Side-chain requirements of a minibinder against mobilization protein MobC

A helical surface that mixes nonpolar and charged side chains poses a problem of desolvation. A binder must displace water from the nonpolar groups while leaving each charge either solvated or suitably paired. This problem was examined for mobilization protein MobC from Leeuwenhoekiella, using a 94-residue helical minibinder.

Target sequence, possibly a single domain of the protein: MEKKARIELRISPFEKDVIKANARELNLSVSDYLIRCGMRKHLPKPLSSEELEAWMMLKEYTTNFKRISNYIKNKSPGLDQEIKKVIEEMNIDLKRIRNGQSS

Starting binder sequence: MSRRAEERFYDPEEARILREAERRLAAARRRRRAGGRGGSEADEEERNLAAIERFLRGLLAVERGEVDSPLARILRDVAPVIARLLGRILDELA

This is the structural model for those sequences.
């Protein structure tokens, strides 16, 4: 079964090192970095190590809230709605930080 | 007598919610170890309690100001609301 299209590139060792460094600075995989550049997507701003830790913590929290929401929705639909509001607000904040809070 | 910034920085309700989450998690683990009927429902409850406890511990670490970043400031502003919501979730899991 064929899963996905593939692109193969030949590059110099120097080009490889530069591309890896640029992707790492933006906290992207090399593949994600190249895809975003090629598709003319906006690149995220570099995150400091402290910002990355906070971003990862917030993302883990939204994942946990989604699991709890699924578990509790039949017991307390009103509380589930409040959880979903908090998830939405956290996702908005995650996007702002990833995009560097530019308009 | 004024409430100092230090007293507001220490929110006893958030600390109580964390202690309650810790107590409930320990009790759930003891019930499983004592040979109660395990089942997937009991495992999921323990997993959710563990997630809540870890969540509250992370919020308190952010509130103590260990990380000074834009995201940490956002979390610090909403941490009391999130902690109160987690307390209400604990009540529903009881």
């Amino acid at each position: 079964m064929e899963k996905k299209a593939r692109i193969e590139l030949r590059i110099s060792p120097f080009e490889k090192d530069v591309i890896k460094a640029n992707a790492r600075e933006l906290n992207l995989s090399v593949s994600d970095y190249l895809i975003r550049c090629g598709m003319r997507k906006h690149l995220p701003k570099p995150l400091s190590s402290e910002e990355l830790e906070a971003w990862m913590m917030l993302k883990e929290y939204t994942t946990n809230f989604k699991r709890i929401s699924n578990y509790i929705k039949n017991k307390s639909p009103g509380l589930d709605q409040e959880i979903k509001k908090v998830i939405e607000e956290m996702n908005i904040d995650l996007k702002r930080i990833r995009n560097g809070q530019s308009s | 007598m004024s409430r100092r910034a230090e007293e507001r920085f220490y929110d006893p309700e958030e600390a109580r919610i964390l202690r309650e989450a810790e107590r409930r998690l320990a009790a759930a683990r003891r019930r499983r170890r004592a040979g109660g009927r395990g089942g997937s429902e009991a495992d999921e409850e323990e997993r959710n309690l563990a997630a809540i406890e870890r969540f509250l511990r992370g919020l308190l670490a952010v509130e103590r100001g260990e990380v000074d970043s834009p995201l940490a400031r956002i979390l610090r502003d909403v941490a009391p609301v999130i902690a109160r919501l987690l307390g209400r979730i604990l009540d529903e899991l009881a």

All structures and binding effects described here, however plausible, were computed rather than measured. A script chose the substitutions, all of them in the binder, and each variant was built on and compared with the best design so far, termed the baseline. The starting design could not be placed reliably on the target, so its residues had no assignable contacts.

(1) The first variant combined p.Ile74Leu and p.Arg88Thr in helix 4, where neither original residue had a known partner. The result read as a probable loss of predicted affinity, and the starting design was retained. No dependable binding geometry emerged, and the effect of altered branching could not be separated from that of the lost charge.

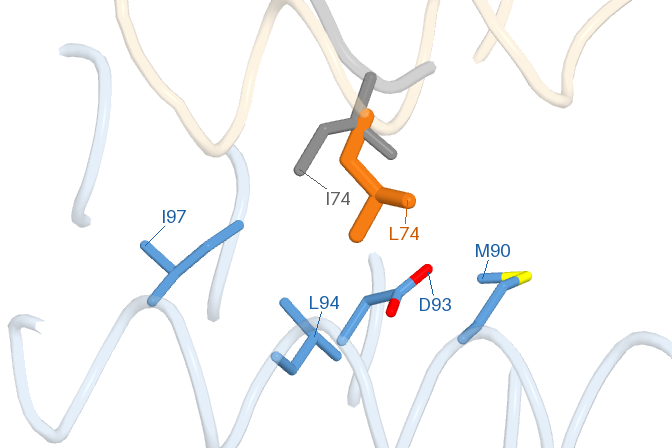
The p.Ile74Leu substitution, with the old side chain in gray, the new one in orange, and target Met90, Asp93, Leu94 and Ile97 in blue. In every panel, a dashed line is a polar contact in that particular model; the text goes by what most predictions agree on, which may be fewer bonds.

(2) The substitution p.Leu71Lys placed a charged amine at an aliphatic position in helix 4 whose contacts were undefined. In the calculations it appeared to compromise binding, and it was discarded. Loss of nonpolar surface was a possible cause, but the complex remained too uncertain to show this.

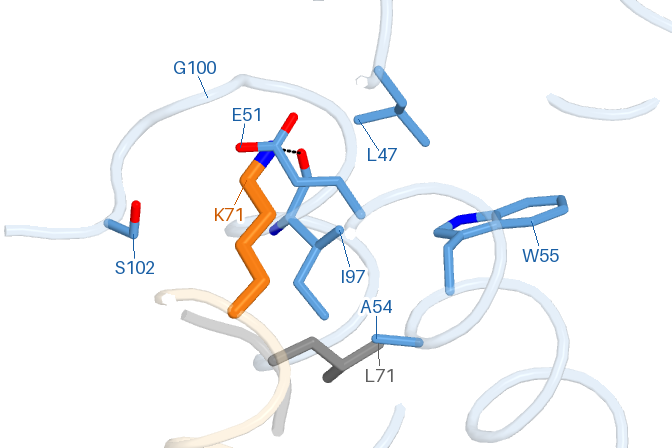
The p.Leu71Lys substitution with target residues including Glu51, Ala54, Trp55 and Ile97.

(3) In helix 3, p.Glu44Arg reversed the charge of a residue with no assigned partner. When it was modeled, the complex was destabilized, so Glu44 was kept. The binder again lacked a reliable placement from which to explain the effect.

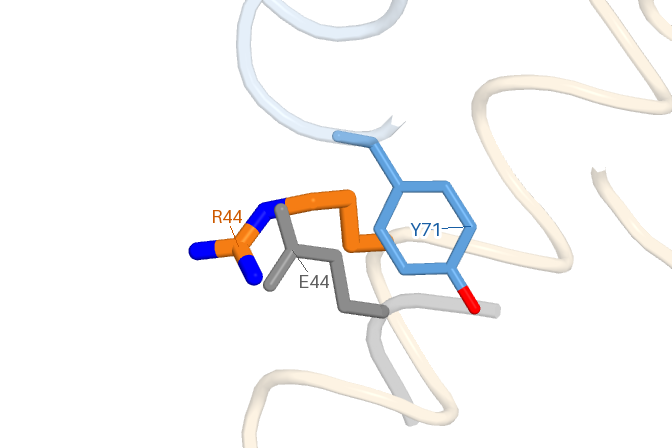
The p.Glu44Arg substitution with target Tyr71.

(4) This variant joined p.Glu45Asp and p.Ile52Phe in helix 3 to p.Leu86Arg and p.Arg88Lys in helix 4, all at positions with unresolved contacts. Relative to the baseline it was predicted to be a poorer binder, and it was set aside. Its geometry stayed undefined. Exchanging leucine for arginine was the sharpest chemical change, but its contribution was not isolated.

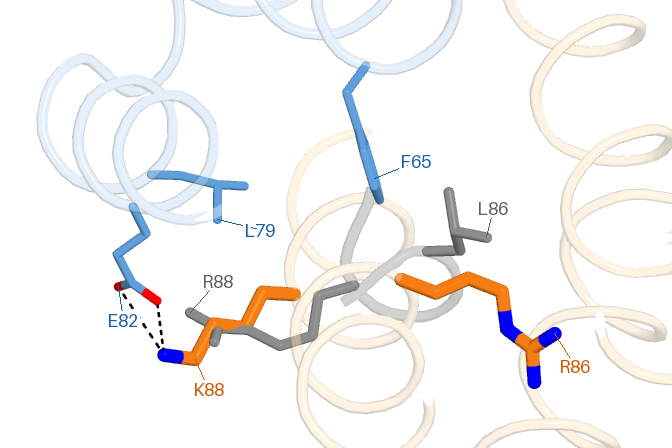
The p.Arg88Lys and p.Leu86Arg substitutions with target Phe65, Leu79 and Glu82.

(5) The substitutions p.Asn48Glu and p.Ile52Tyr in helix 3 accompanied p.Leu71Met in helix 4, again replacing residues without known partners. With these in place, the target was predicted to be engaged less well than by the baseline, and none was retained. No trustworthy contacts were available to account for the decline.

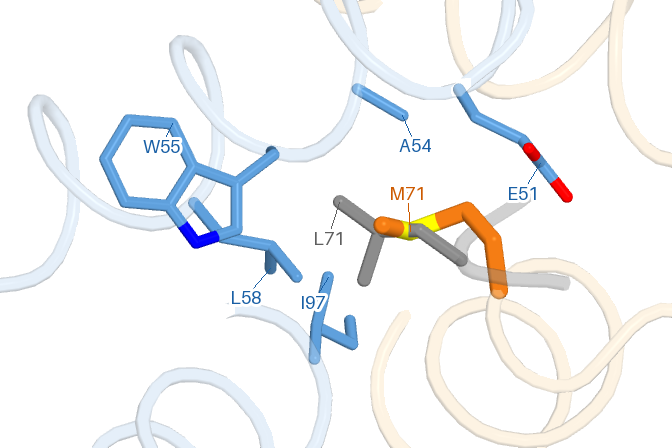
The p.Leu71Met substitution with target Glu51, Ala54, Trp55, Leu58 and Ile97.

(6) Another charge reversal in helix 3, p.Glu41Lys, replaced a glutamate of undetermined surroundings. It left the computed hold on the target about as it was, and the baseline stood. The binder still had no settled orientation, so the result said little about charge preference here.

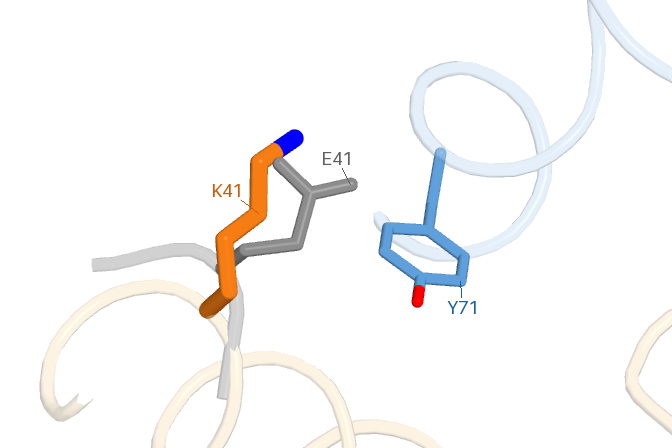
The p.Glu41Lys substitution with target Tyr71.

(7) In helix 4, p.Leu85Trp exchanged a leucine with no established contacts for a bulky indole. The prediction pointed to a probable loss of affinity, and leucine was kept. Crowding was conceivable, although no reliable structure supported that inference.

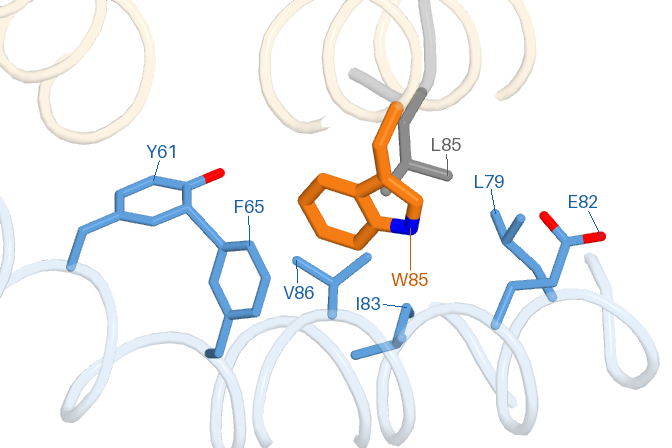
The p.Leu85Trp substitution with target residues including Phe65, Ile83 and Val86.

(8) This variant paired p.Asn48Ile in helix 3 with p.Val81Arg in helix 4, neither original residue having defined contacts. In the calculations the pair appeared to boost binding, and it became the baseline. An interface could now be described. Binder Ile48 lay against target Arg67, Ile68 and Tyr71, while binder Arg81 formed a salt bridge with target Glu89 despite the nearby positive charge of target Lys85. Nonpolar packing on one helix and an ion pair on the other may together have fixed the orientation.

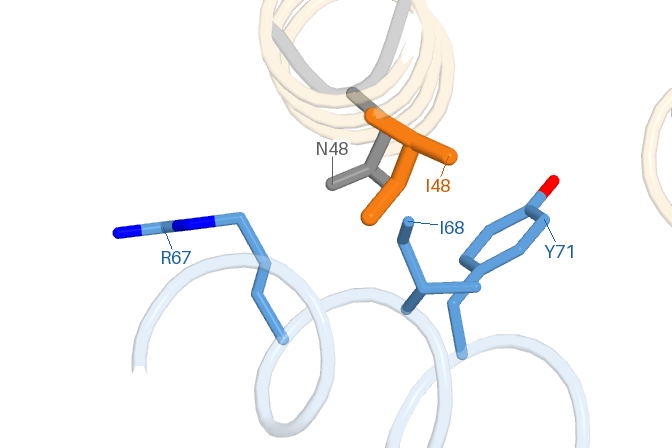
The p.Asn48Ile substitution with target Arg67, Ile68 and Tyr71.

(9) In helix 3, p.Phe55Met replaced a ring resting on target Tyr61 and Phe65. In helix 4, p.Val78Asn, p.Ile82Val and p.Arg88Lys replaced residues that respectively grazed target Glu89, covered target Phe65 and Val86, and leaned on target Leu79. The variant was predicted to be a far better binder than the baseline, and all four substitutions were carried forward. Binder Met55 kept the aromatic contacts, reached target Asn64 and made a backbone hydrogen bond to target Tyr61. Binder Lys88 preserved its packing and added a salt bridge to target Glu82, whereas Asn78 only brushed target Asp93 and Val82 retained target Phe65. Elsewhere, binder Glu41 gained a hydrogen bond to target Tyr71. The flexible methionine and the new ion pair were both plausible contributors.

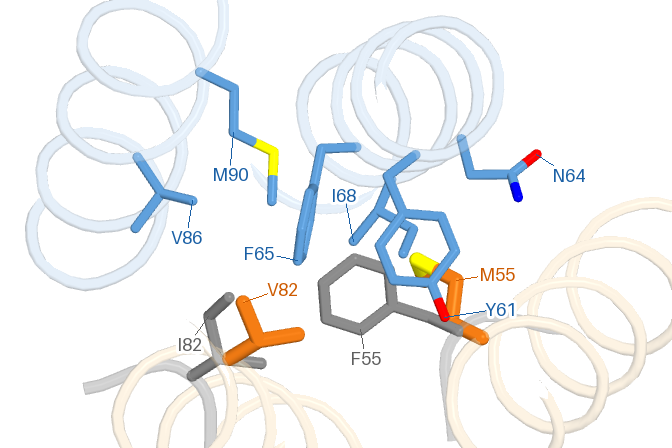
The p.Phe55Met and p.Ile82Val substitutions with target residues including Tyr61, Asn64, Phe65 and Val86.

(10) The helix 3 substitutions p.Ala51Ile, p.Met55Phe and p.Gly58Leu were combined with p.Leu85Ile in helix 4. Binder Ala51 had touched target Asn64, Met55 had spanned target Tyr61, Asn64 and Phe65, Gly58 had skimmed target Met57 and Tyr61, and Leu85 had contacted target Phe65, Ile83 and Val86. With these changes the modeled target was engaged less well, and the baseline was unchanged. Although binder Leu58 packed more fully than glycine, Phe55 lost target Asn64, Ile85 exchanged target Phe65 for Glu82, and hydrogen bonds to target Tyr71 disappeared. These losses may have outweighed the added packing.

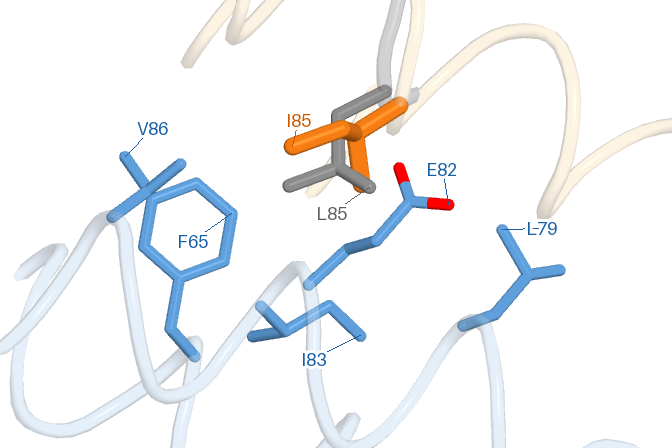
The p.Leu85Ile substitution with target Phe65, Leu79, Glu82, Ile83 and Val86.

(11) The single substitution p.Ala51Tyr enlarged the helix 3 residue adjoining target Asn64. It left the predicted hold essentially as it was and was not adopted. The tyrosine extended to target Arg67 and Ile68, but binder Glu44 lost its salt bridge to target Arg67, and binder Glu41 parted from target Tyr71. New packing seemed to have been offset by lost polar interactions.

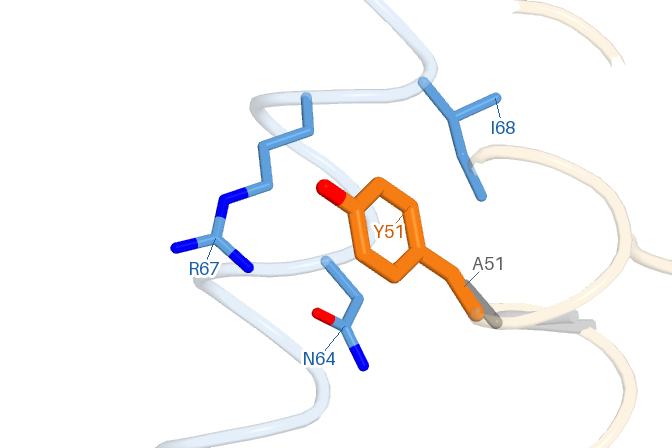
The p.Ala51Tyr substitution with target Asn64, Arg67 and Ile68.

(12) This variant carried p.Leu59Trp in helix 3 with p.Val82Ile and p.Ile89Ala in helix 4. Binder Leu59 had engaged target Tyr61, Val82 had met target Phe65, and Ile89 had nestled against target Ile68, Leu79 and Ile83. The result read as a probable large loss of predicted affinity, and the variant was rejected. Binder Trp59 and Ile82 kept their predecessors' partners, but Ala89 scarcely reached target Ile68 and Leu79. Binder Glu44 and Glu45 also lost their respective contacts with target Arg67 and Tyr71. An unfilled hydrophobic patch was a likely explanation, though the alanine was never tested alone.

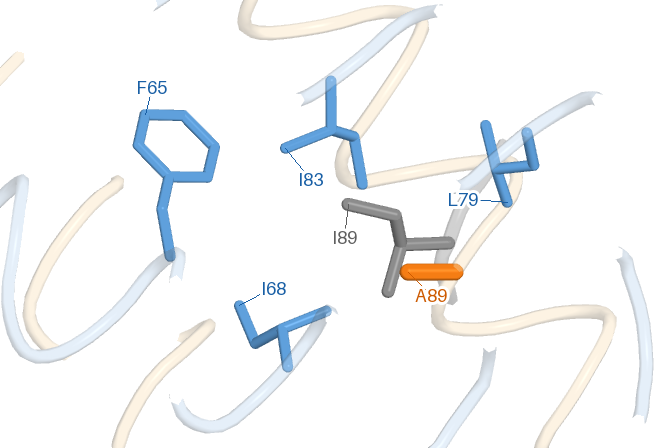
The p.Ile89Ala substitution with target Phe65, Ile68, Leu79 and Ile83.

(13) Here p.Ala51Ile in helix 3 was joined by p.Asp77Arg and p.Ala79Lys in helix 4. Of the original residues only Ala51 had a steady partner, target Asn64. When the set was modeled, the complex was stabilized, and the variant became the baseline. Binder Ile51 added packing against target Arg67 and Ile68, Arg77 formed a salt bridge with target Asp93, and Lys79 made no persistent contact. Replacing an acid with a base near a target carboxylate offered an attractive explanation, since similar packing by Tyr51 in variant 11 had brought no net gain, but the contributions were not separated.

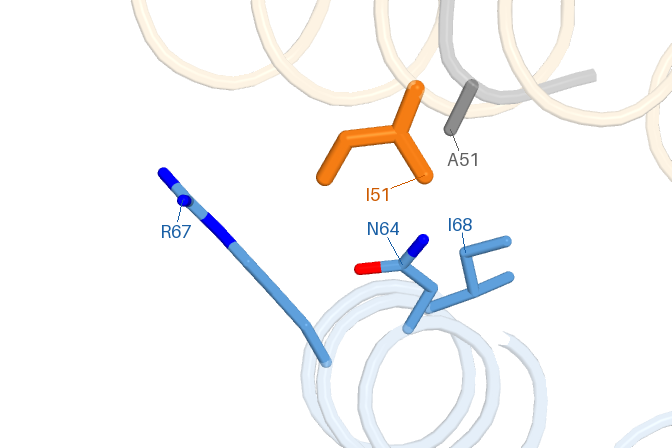
The p.Ala51Ile substitution with target Asn64, Arg67 and Ile68.

(14) The substitutions p.Ile48Thr, p.Leu56Ile and p.Gly58Met in helix 3 accompanied p.Asn78Tyr in helix 4. Binder Ile48 had rested on target Ile68 and Tyr71. The others had made only glancing contacts: Leu56 with target Tyr61, Gly58 with target Met57 and Tyr61, and Asn78 with target Met90 and Asp93. The variant was predicted to be a roughly equivalent binder, and the baseline was kept. Binder Thr48 preserved its partners, Ile56 had none, and Met58 lay along target Met57, Glu60 and Tyr61. Binder Tyr78 packed against target Leu58 and Met90 and hydrogen-bonded to target Asp93 and the nearby backbone. The richer contacts did not explain the neutral result, although desolvation costs may have cancelled their benefit.

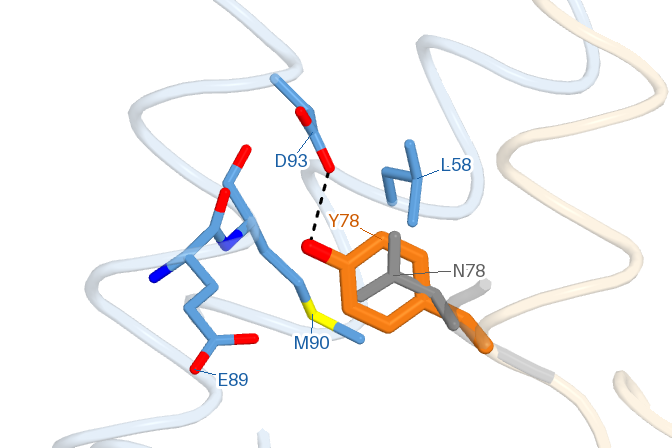
The p.Asn78Tyr substitution with target Leu58, Glu89, Met90 and Asp93.

(15) Applied alone, p.Met55Phe replaced the helix 3 methionine that contacted target Tyr61, Asn64 and Phe65. With it in place, the target was predicted to be engaged far less well, and methionine was retained. The ring reached target Met90 but gave up target Asn64, as in variant 10. Backbone hydrogen bonds from binder positions 55 and 59 to target Tyr61 vanished, as did packing of binder Val82 on that tyrosine and of binder Leu85 on target Phe65. The rigid ring probably fitted this aromatic surface less readily than a pliable thioether chain.

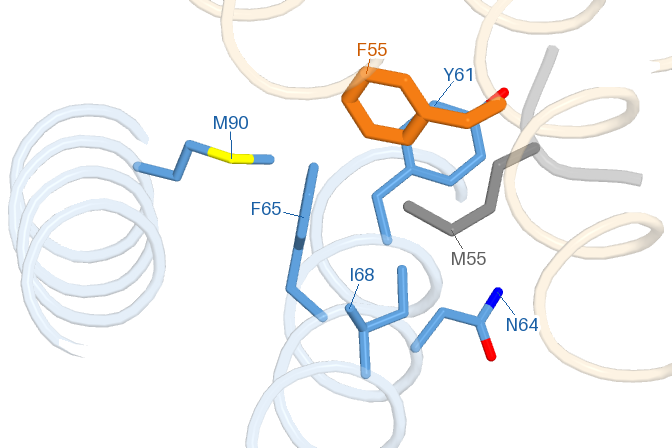
The p.Met55Phe substitution with target Tyr61, Asn64, Phe65, Ile68 and Met90.

(16) Near the end of helix 4, p.Glu92Ala shortened a side chain that had lain against target Ile72, Ser76 and Leu79. It left the computed hold tighter and entered the baseline. Alanine made only marginal contact with target Ile72 and Leu79. However, binder Asn78 gained a hydrogen bond to target Asp93, Val82 reached target Met90, and Ile89 reached target Phe65. Removing a carboxylate from largely nonpolar surroundings may have lowered the desolvation cost and let the helix settle.

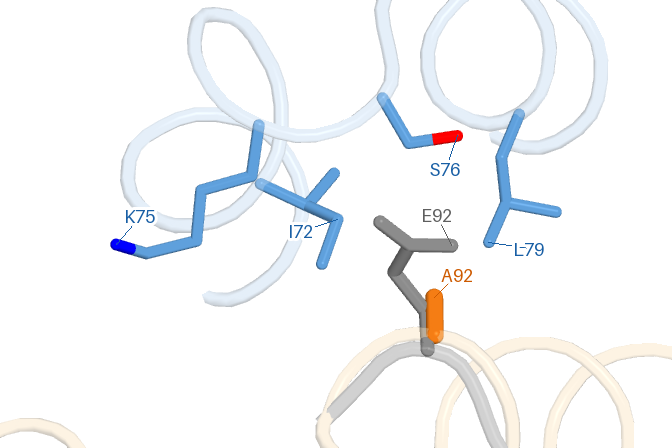
The p.Glu92Ala substitution with target Ile72, Lys75, Ser76 and Leu79.

(17) This variant combined p.Ile17Thr, at a helix 2 position without steady target contact, with p.Gly58Ser in helix 3, where glycine had skimmed target Met57 and Tyr61. The prediction indicated a probable large loss of affinity, and neither was kept. Binder Thr17 remained off the interface, while Ser58 packed against and hydrogen-bonded to target Tyr61. Binder Leu59 lost its backbone hydrogen bond to that tyrosine, and binder Leu71 left target Glu51. Serine may have diverted the tyrosine, or threonine may have weakened the binder's own fold.

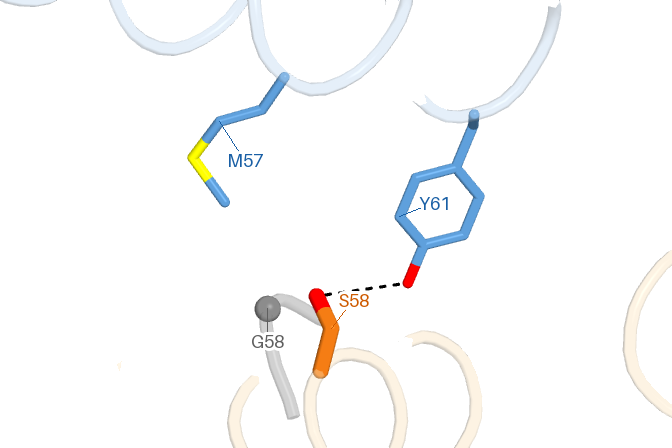
The p.Gly58Ser substitution with target Met57 and Tyr61.

The best design overall was variant 16, which also carried the substitutions of variants 8, 9 and 13. It was predicted to bind far better than the starting design, through a confidently modeled interface.

Final binder sequence: MSRRAEERFYDPEEARILREAERRLAAARRRRRAGGRGGSEADEEERILAIIERMLRGLLAVERGEVDSPLARILRRNKPRVARLLGKILDALA

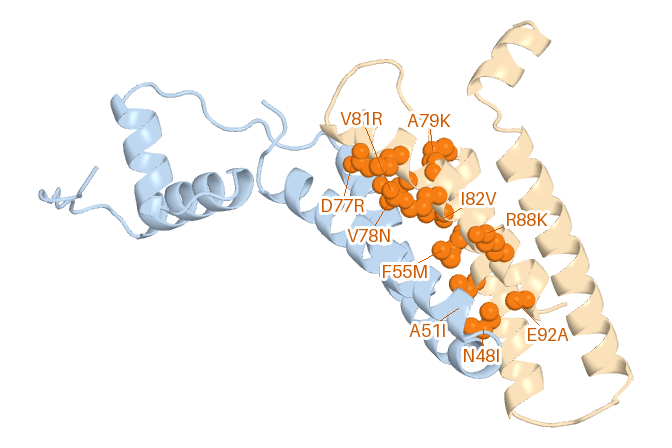
The final complex, with the target in pale blue, the binder in pale orange, and side chains that differ from the start as orange spheres.

The predictions favored a binder that laid helices 3 and 4 over the target's nonpolar surface. At the center, the best-isolated preference was for flexible methionine over phenylalanine at binder position 55, against target Tyr61, Asn64 and Phe65. Aliphatic binder residues Val82, Leu85, Leu86 and Ile89 gathered around target Phe65, while binder Ile48 and Ile51 together covered target Asn64, Arg67, Ile68 and Tyr71. Around this core the favored design used complementary charges, pairing binder Arg77, Arg81 and Lys88 with target Asp93, Glu89 and Glu82, and binder Glu41 and Glu44 with target Lys75 and Arg67, respectively. At binder position 92, a small neutral residue was preferred to glutamate.

Single substitutions in the starting binder argued against arginine at 44, lysine at 71 and tryptophan at 85. Combined variants cautioned, less directly, against shortening binder Ile89 or disturbing the hydrogen bond between the binder backbone and target Tyr61. Larger side chains that simply added contacts did not reliably improve predicted binding.